User: The target is a DUF7344 domain-containing protein from Haladaptatus.

Target sequence: MFEILAEPRRRFVLSHLHERSKPIAIADLIREISADQHELAKNEVPEGMLKQETITFHHCHLPKLEGANLVTINADRNTVMATETLQSIEQFLAIAAEIEQ

Starting antibody Fv, with heavy (HC) and light (LC) chains each numbered sequentially: VH: EVQLQESGPSLVKPSQTLSLTCSVTGDPKSNLYLSWIRKFPGNKLEYMGYIDSKGKTDYHPSLKSRISITRDTSKNQYYLQLNSVTTEDTATYYCASDLDDVWGAGTTVTVSS VL: DIVLTQSPATLSVTPGDSVSLSCRASQSVSSSLHWYQQKSHESPRLLIKYADTRLSGIPSRFSGSGSGTDFTLSINSVETEDFGMYFCQQDRRKHDTFGGGTKLEIK

All structures and outcomes here are computed predictions, not laboratory measurements.

What happens on changing HC tyrosine 33 to tryptophan and LC threonine 53 to valine?

Reply: HC Tyr33, in CDR-H1, rests on target Pro23, while LC Thr53, in CDR-L2, grazes target Lys42. The variant is predicted to bind more tightly and becomes the running best. Trp33 covers target Lys22 as well as Pro23, and Val53 has no steady contact. The broader ring plausibly suits this loop, though the pairing leaves the credit uncertain.

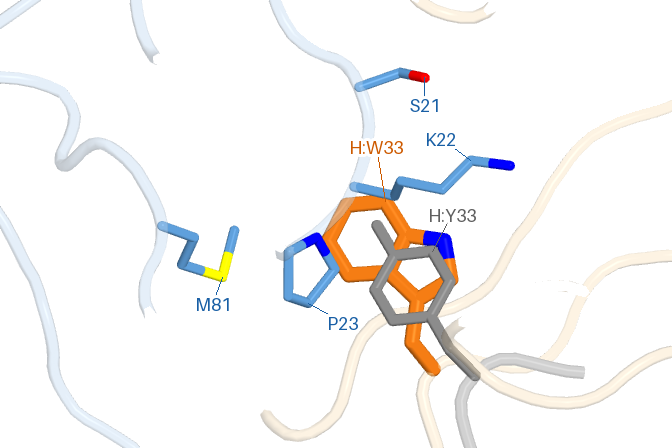
HC tyrosine 33 to tryptophan near target Ser21, Lys22, Pro23 and Met81, with the old side chain gray, the new orange and the target blue. These views use one predicted model apiece and draw its polar contacts as dashes; the text counts only contacts that most of the models share.

User: What about LC tyrosine 50 to serine with LC arginine 92 to threonine?

Reply: Tyr50 lies against target Ile24 and Asp28 and hydrogen-bonds to Arg20 and, through backbone, Lys42. Arg92, in CDR-L3, bonds to the target backbone at Ser15 and His18. Computed binding goes down. Ser50 keeps the Lys42 link and reaches target Glu32, while Thr92 bonds to target Ser21. These probably cannot replace the ring's packing and a lost salt bridge between LC Arg93 and target Glu19.

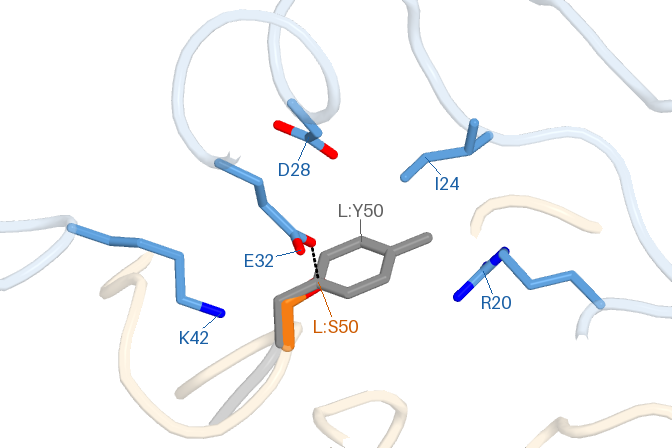
LC tyrosine 50 to serine, with target Arg20, Ile24, Asp28, Glu32 and Lys42.

User: And LC serine 32 to phenylalanine?

Reply: This CDR-L1 serine only brushes target Arg20. The modelled interface improves, and Phe32 joins the running best. It packs against target His16 and Arg20, likely because an aromatic face fits well against histidine's ring and arginine's flat, charged end.

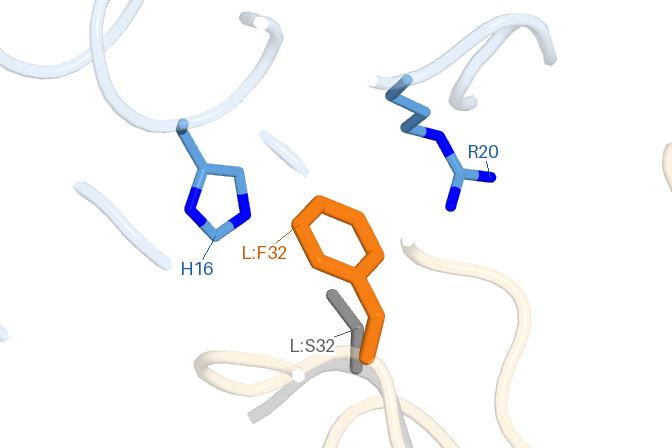
LC serine 32 to phenylalanine, with target His16 and Arg20.

User: How do HC tryptophan 33 to glutamate and HC leucine 99 to methionine fare?

Reply: Trp33 spans target Ser21 through Pro23, and Leu99, in CDR-H3, sits on target Pro23 and Thr79. This variant is predicted to bind more weakly. Glu33 touches only Pro23, forming no salt bridge with Lys22, and Met99 trades Pro23 for target Ala25. Thinner coverage of the loop may be the cost.

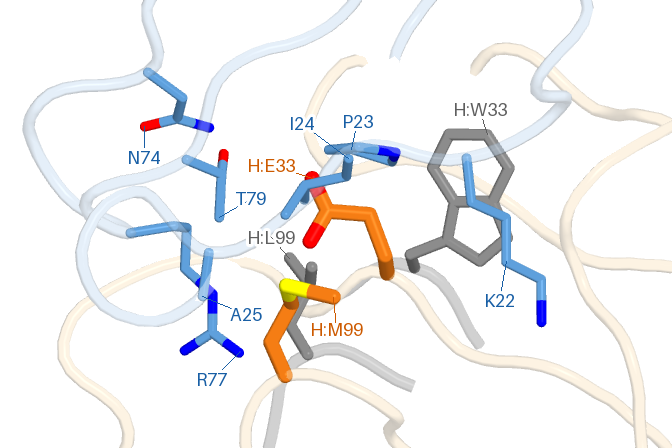
HC tryptophan 33 to glutamate and leucine 99 to methionine, with target Lys22, Pro23, Ala25 and Thr79.

User: Suppose we change HC serine 30 to threonine and HC leucine 99 to valine.

Reply: Ser30 skims target Asn74, Asp76 and Arg77, and Leu99 contacts target Pro23 and Thr79. Computed binding holds about level, so neither change is kept. Thr30 packs on Asp76 and hydrogen-bonds to Arg77, while Val99 retains only Pro23. Gain and loss may cancel.

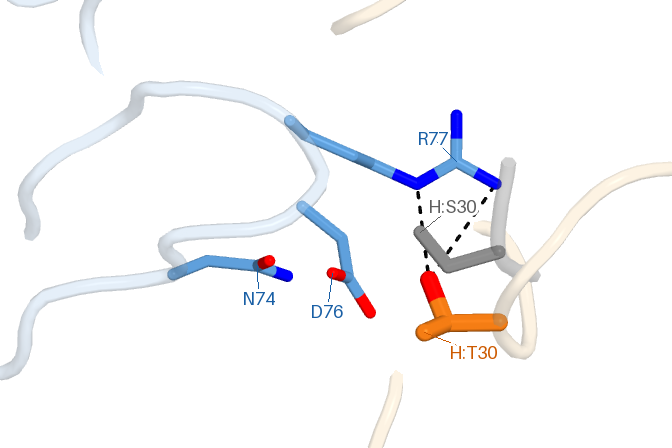
HC serine 30 to threonine, with target Asn74, Asp76 and Arg77.

User: What of LC phenylalanine 32 to aspartate with LC lysine 94 to proline?

Reply: Phe32 covers target His16 and Arg20, and Lys94 leans on target Ser21. Predicted binding barely moves, and the running best stands. Asp32 forms a salt bridge with Arg20 but sits near the like-charged target Glu32, and LC Asp91 loses its own Arg20 bridge. Pro94 hardly meets Ser21. Charge pairing may substitute for the ring's packing.

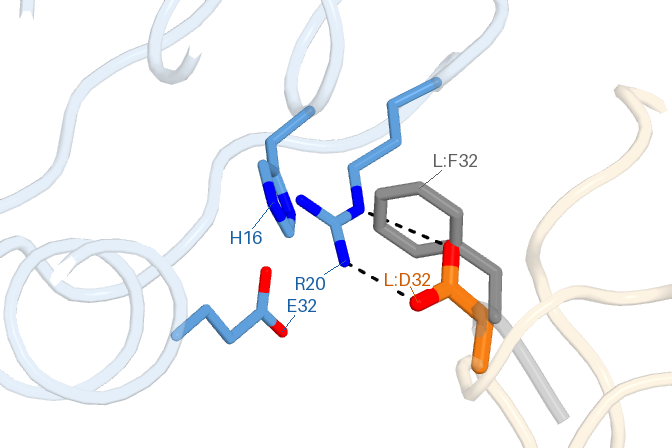
LC phenylalanine 32 to aspartate, with target His16, Arg20 and Glu32.

User: And HC aspartate 98 to leucine with LC phenylalanine 32 to leucine?

Reply: Asp98, in CDR-H3, makes a salt bridge with target Lys22, while Phe32 lies on target His16 and Arg20. The modelled interface deteriorates. Leu98 scarcely reaches Lys22, and Leu32 holds Arg20 but not His16. Either the missing charge or the missing ring could be responsible.

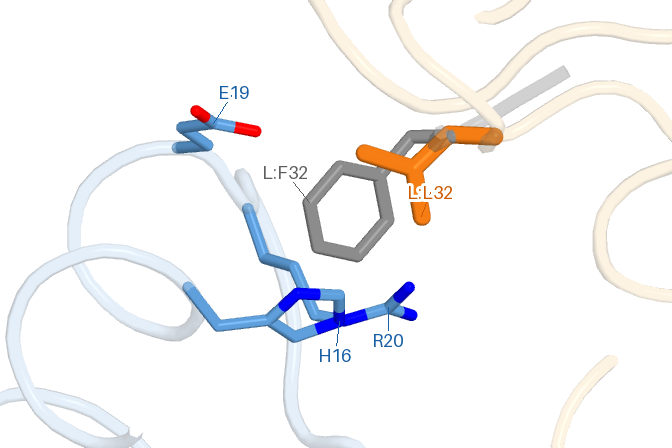
LC phenylalanine 32 to leucine, with target His16, Glu19 and Arg20.

User: What does HC aspartate 98 to glutamate do alone?

Reply: The aspartate pairs with target Lys22. Computed binding stays about the same, and the change is not adopted. Glu98 preserves the salt bridge and adds packing against the lysine, suggesting that either acid's length will serve.

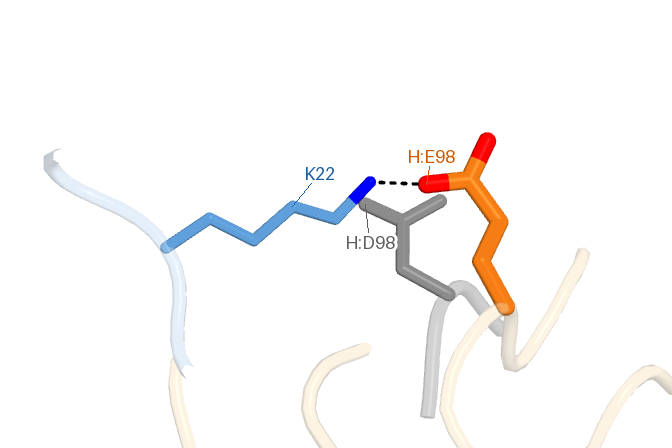
HC aspartate 98 to glutamate, with target Lys22.

User: How about HC serine 53 to aspartate and LC aspartate 91 to tryptophan?

Reply: Ser53, in CDR-H2, grazes target Asn74. Asp91, in CDR-L3, holds target Arg20 by a salt bridge and a backbone hydrogen bond, and touches target Lys22. The pair is predicted to bind more weakly. Asp53 remains marginal, while Trp91 keeps the backbone bond and packs on Arg20 and target Ile24. Bulk apparently does not make up for removing an acid beside two basic residues.

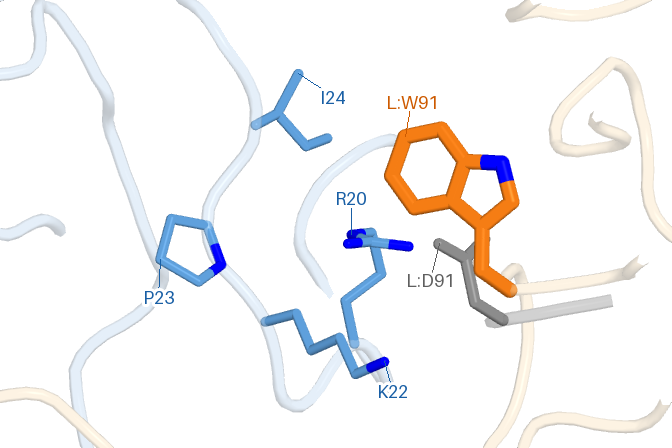
LC aspartate 91 to tryptophan, with target Arg20, Lys22, Pro23 and Ile24.

User: What follows from HC tyrosine 50 to histidine with LC phenylalanine 32 to asparagine?

Reply: HC Tyr50 just reaches target Ser21, whereas Phe32 rests on target His16 and Arg20. Computed binding goes down. His50 has no stable contact, and Asn32 only brushes Arg20. Asparagine offers neither a ring nor a negative charge, which may explain the decline, though the HC change could contribute.

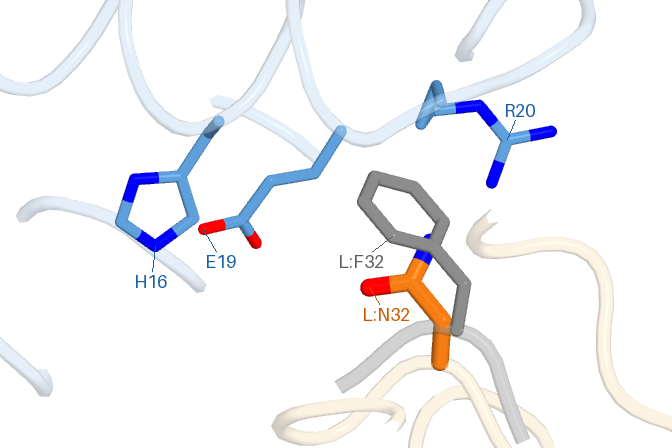
LC phenylalanine 32 to asparagine, with target His16, Glu19 and Arg20.

User: And HC proline 28 to leucine with HC leucine 99 to phenylalanine?

Reply: Pro28 skims target Arg77, and Leu99 sits on target Pro23 and Thr79. The modelled interface is about as good as before, so the running best stays. Leu28 makes no lasting contact, and Phe99 meets the same partners as leucine. The site seems to accept extra bulk without rewarding it.

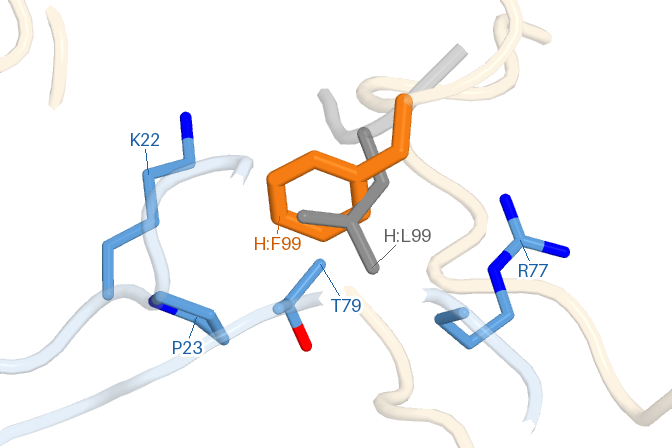
HC leucine 99 to phenylalanine, with target Lys22, Pro23, Arg77 and Thr79.

User: What about HC leucine 99 to glycine with LC phenylalanine 32 to leucine?

Reply: Leu99 covers target Pro23 and Thr79, and Phe32 covers target His16 and Arg20. This variant is predicted to bind far more weakly. Gly99 barely meets Thr79, and Leu32 barely meets Arg20. Two packing sites are stripped together, and glycine may also loosen CDR-H3.

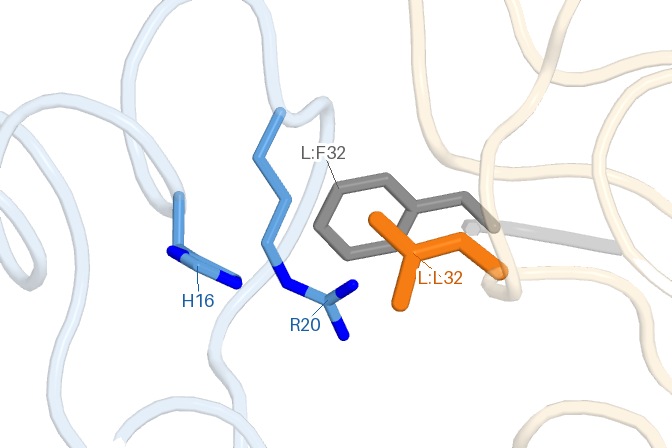
LC phenylalanine 32 to leucine, with target His16 and Arg20.

User: How do HC serine 97 to asparagine and LC aspartate 91 to glutamate compare?

Reply: Ser97 has no steady target contact, while Asp91 bridges to target Arg20 and touches Lys22. Computed binding is essentially unchanged, and neither is retained. Asn97 grazes target Arg77, and HC Asp98 switches its salt bridge from Lys22 to Arg77. Glu91 keeps the Arg20 bridge, which may be why it is tolerated.

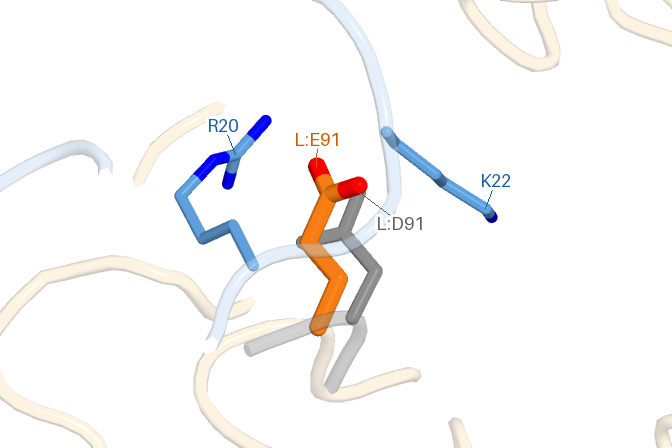
LC aspartate 91 to glutamate, with target Arg20 and Lys22.

User: And HC leucine 99 to valine with HC aspartate 101 to phenylalanine?

Reply: Leu99 packs on target Pro23 and Thr79, and Asp101 makes no steady contact with the target. Computed binding goes up, and both changes enter the running best. Val99 keeps both partners, while Phe101 also lacks a steady contact. Target Arg77 leaves HC Asp100 for a salt bridge with HC Asp27 and a hydrogen bond with HC Asn31. Since valine brought no gain in its earlier pairing, Phe101 may act indirectly on loop shape, but its contacts do not explain the result.

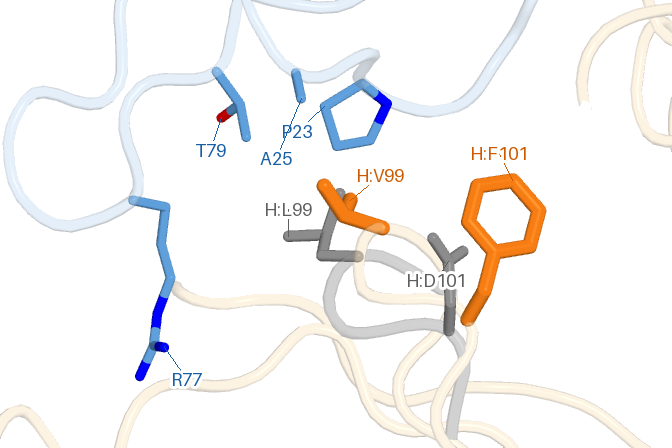
HC leucine 99 to valine and aspartate 101 to phenylalanine, with target Pro23, Ala25, Arg77 and Thr79.

User: What happens with HC proline 28 to serine and HC aspartate 98 to glutamate?

Reply: Pro28 now has no stable contact, and Asp98 both packs and pairs with target Lys22. Predicted binding is little different, leaving the running best in place. Glu98 keeps both interactions, and Ser28 brushes target Arg77, which returns from HC Asp27 to HC Asp100. That arginine seems able to use either acid.

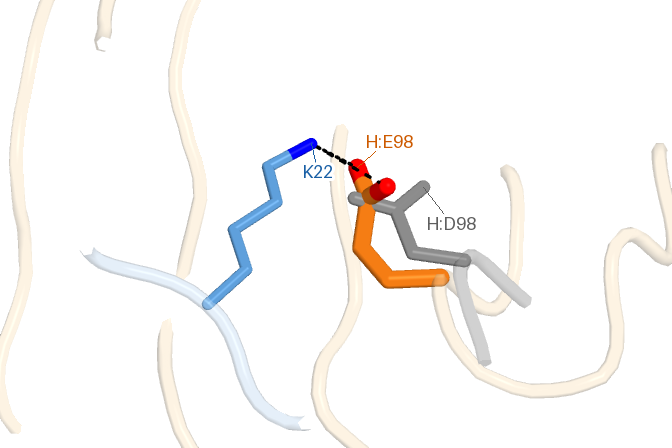
HC aspartate 98 to glutamate, with target Lys22.

User: And HC aspartate 98 to glutamate with LC leucine 55 to isoleucine?

Reply: Asp98 engages target Lys22, while Leu55, in CDR-L2, has no steady partner on the target. The modelled interface neither improves nor deteriorates appreciably, so both are left out. Glu98 again holds the lysine, and Ile55 gains no contact, as might be expected of such conservative changes.

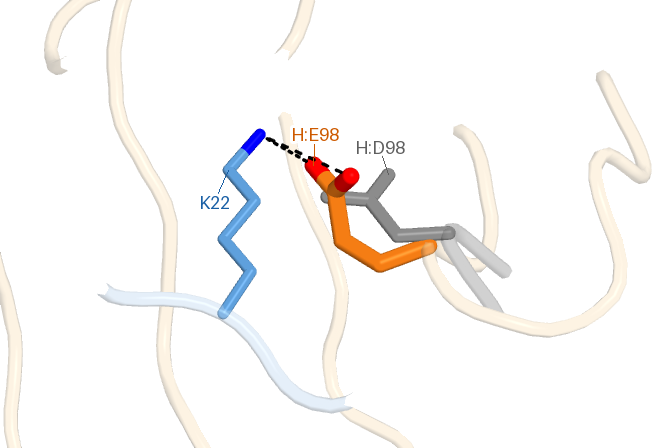
HC aspartate 98 to glutamate, beside target Lys22.

User: What about HC serine 30 to tyrosine and LC arginine 92 to lysine?

Reply: Ser30 grazes target Arg77, and Arg92 now only skims target His18 through Ser21. Computed binding remains similar, and neither change carries forward. Tyr30 packs on target Asp76 and Arg77 and hydrogen-bonds to the latter, while Lys92 bonds to the His18 backbone. Neighboring HC residues lose their hold on Asp76 and Arg77, so contacts seem to be exchanged more than added.

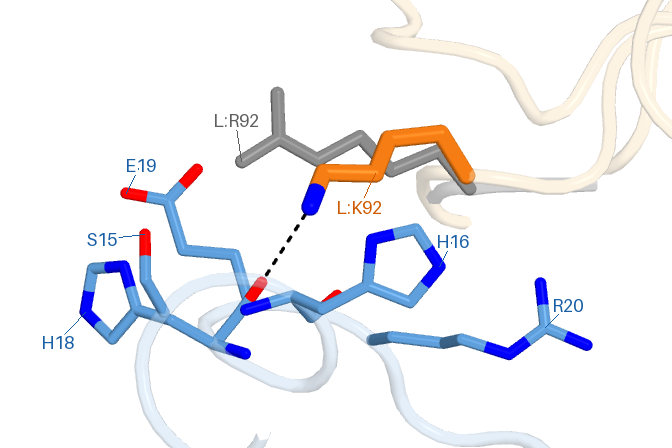
LC arginine 92 to lysine, with target Ser15, His16, His18, Glu19 and Arg20.

User: And LC phenylalanine 32 to serine alone?

Reply: Phe32 lies against target His16 and Arg20. With serine restored, the design is predicted to bind more weakly. Ser32 hydrogen-bonds to Arg20, but the packing disappears, along with LC Asp91's backbone bond to that arginine. This mirrors the earlier single change and suggests the ring is worth more than a small polar contact.

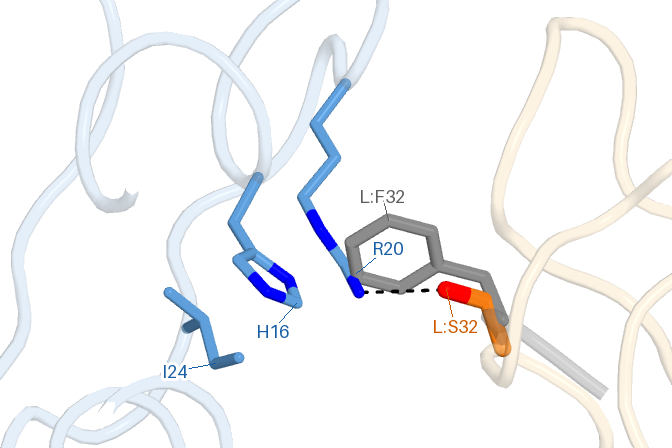
LC phenylalanine 32 to serine, with target His16, Arg20 and Ile24.

User: Which design comes out best overall?

Reply: It carries HC Trp33, Val99 and Phe101 with LC Phe32 and Val53. It is predicted to bind far more tightly than the start, with a confidently modelled interface.

Its sequence is: VH: EVQLQESGPSLVKPSQTLSLTCSVTGDPKSNLWLSWIRKFPGNKLEYMGYIDSKGKTDYHPSLKSRISITRDTSKNQYYLQLNSVTTEDTATYYCASDVDFVWGAGTTVTVSS VL: DIVLTQSPATLSVTPGDSVSLSCRASQSVSSFLHWYQQKSHESPRLLIKYADVRLSGIPSRFSGSGSGTDFTLSINSVETEDFGMYFCQQDRRKHDTFGGGTKLEIK

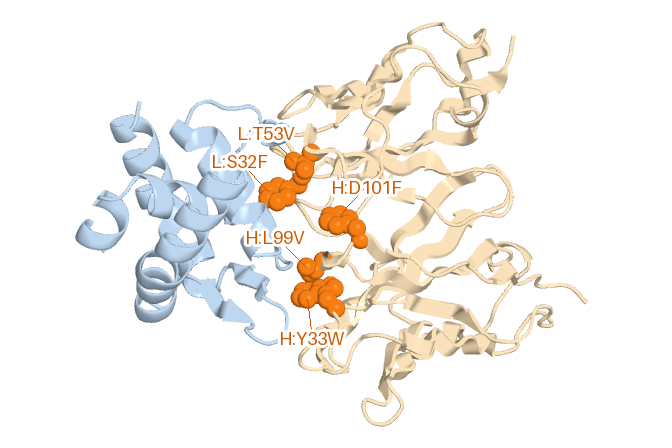
The final complex, with the target pale blue, the binder pale orange and side chains that differ from the start as orange spheres.

User: What does this target want from a binder?

Reply: The predictions favor packing and negative charge around the target's Arg20 to Ile24 loop. The clearest preference is phenylalanine at LC 32, against target His16 and Arg20, although aspartate holds level in one pairing. Over target Pro23, they favor tryptophan at HC 33 and a hydrophobic residue at HC 99, where valine, leucine and phenylalanine all serve. Either acid suits LC 91 and HC 98, facing target Arg20 and Lys22.

The best model also sets LC Tyr50 on target Ile24 and Asp28, and pairs LC Lys49, Asp52, Arg93 and Asp96 with target Asp28, Lys42, Glu19 and Lys22, respectively. LC Val53 and HC Phe101 accompany predicted gains, but neither is tested alone.

The predictions disfavor serine at LC 32. On evidence from paired changes only, they also argue against leucine or asparagine there, glycine at HC 99, giving up the rings at HC 33 or LC 50, and replacing the acids at LC 91 or HC 98 with hydrophobic side chains.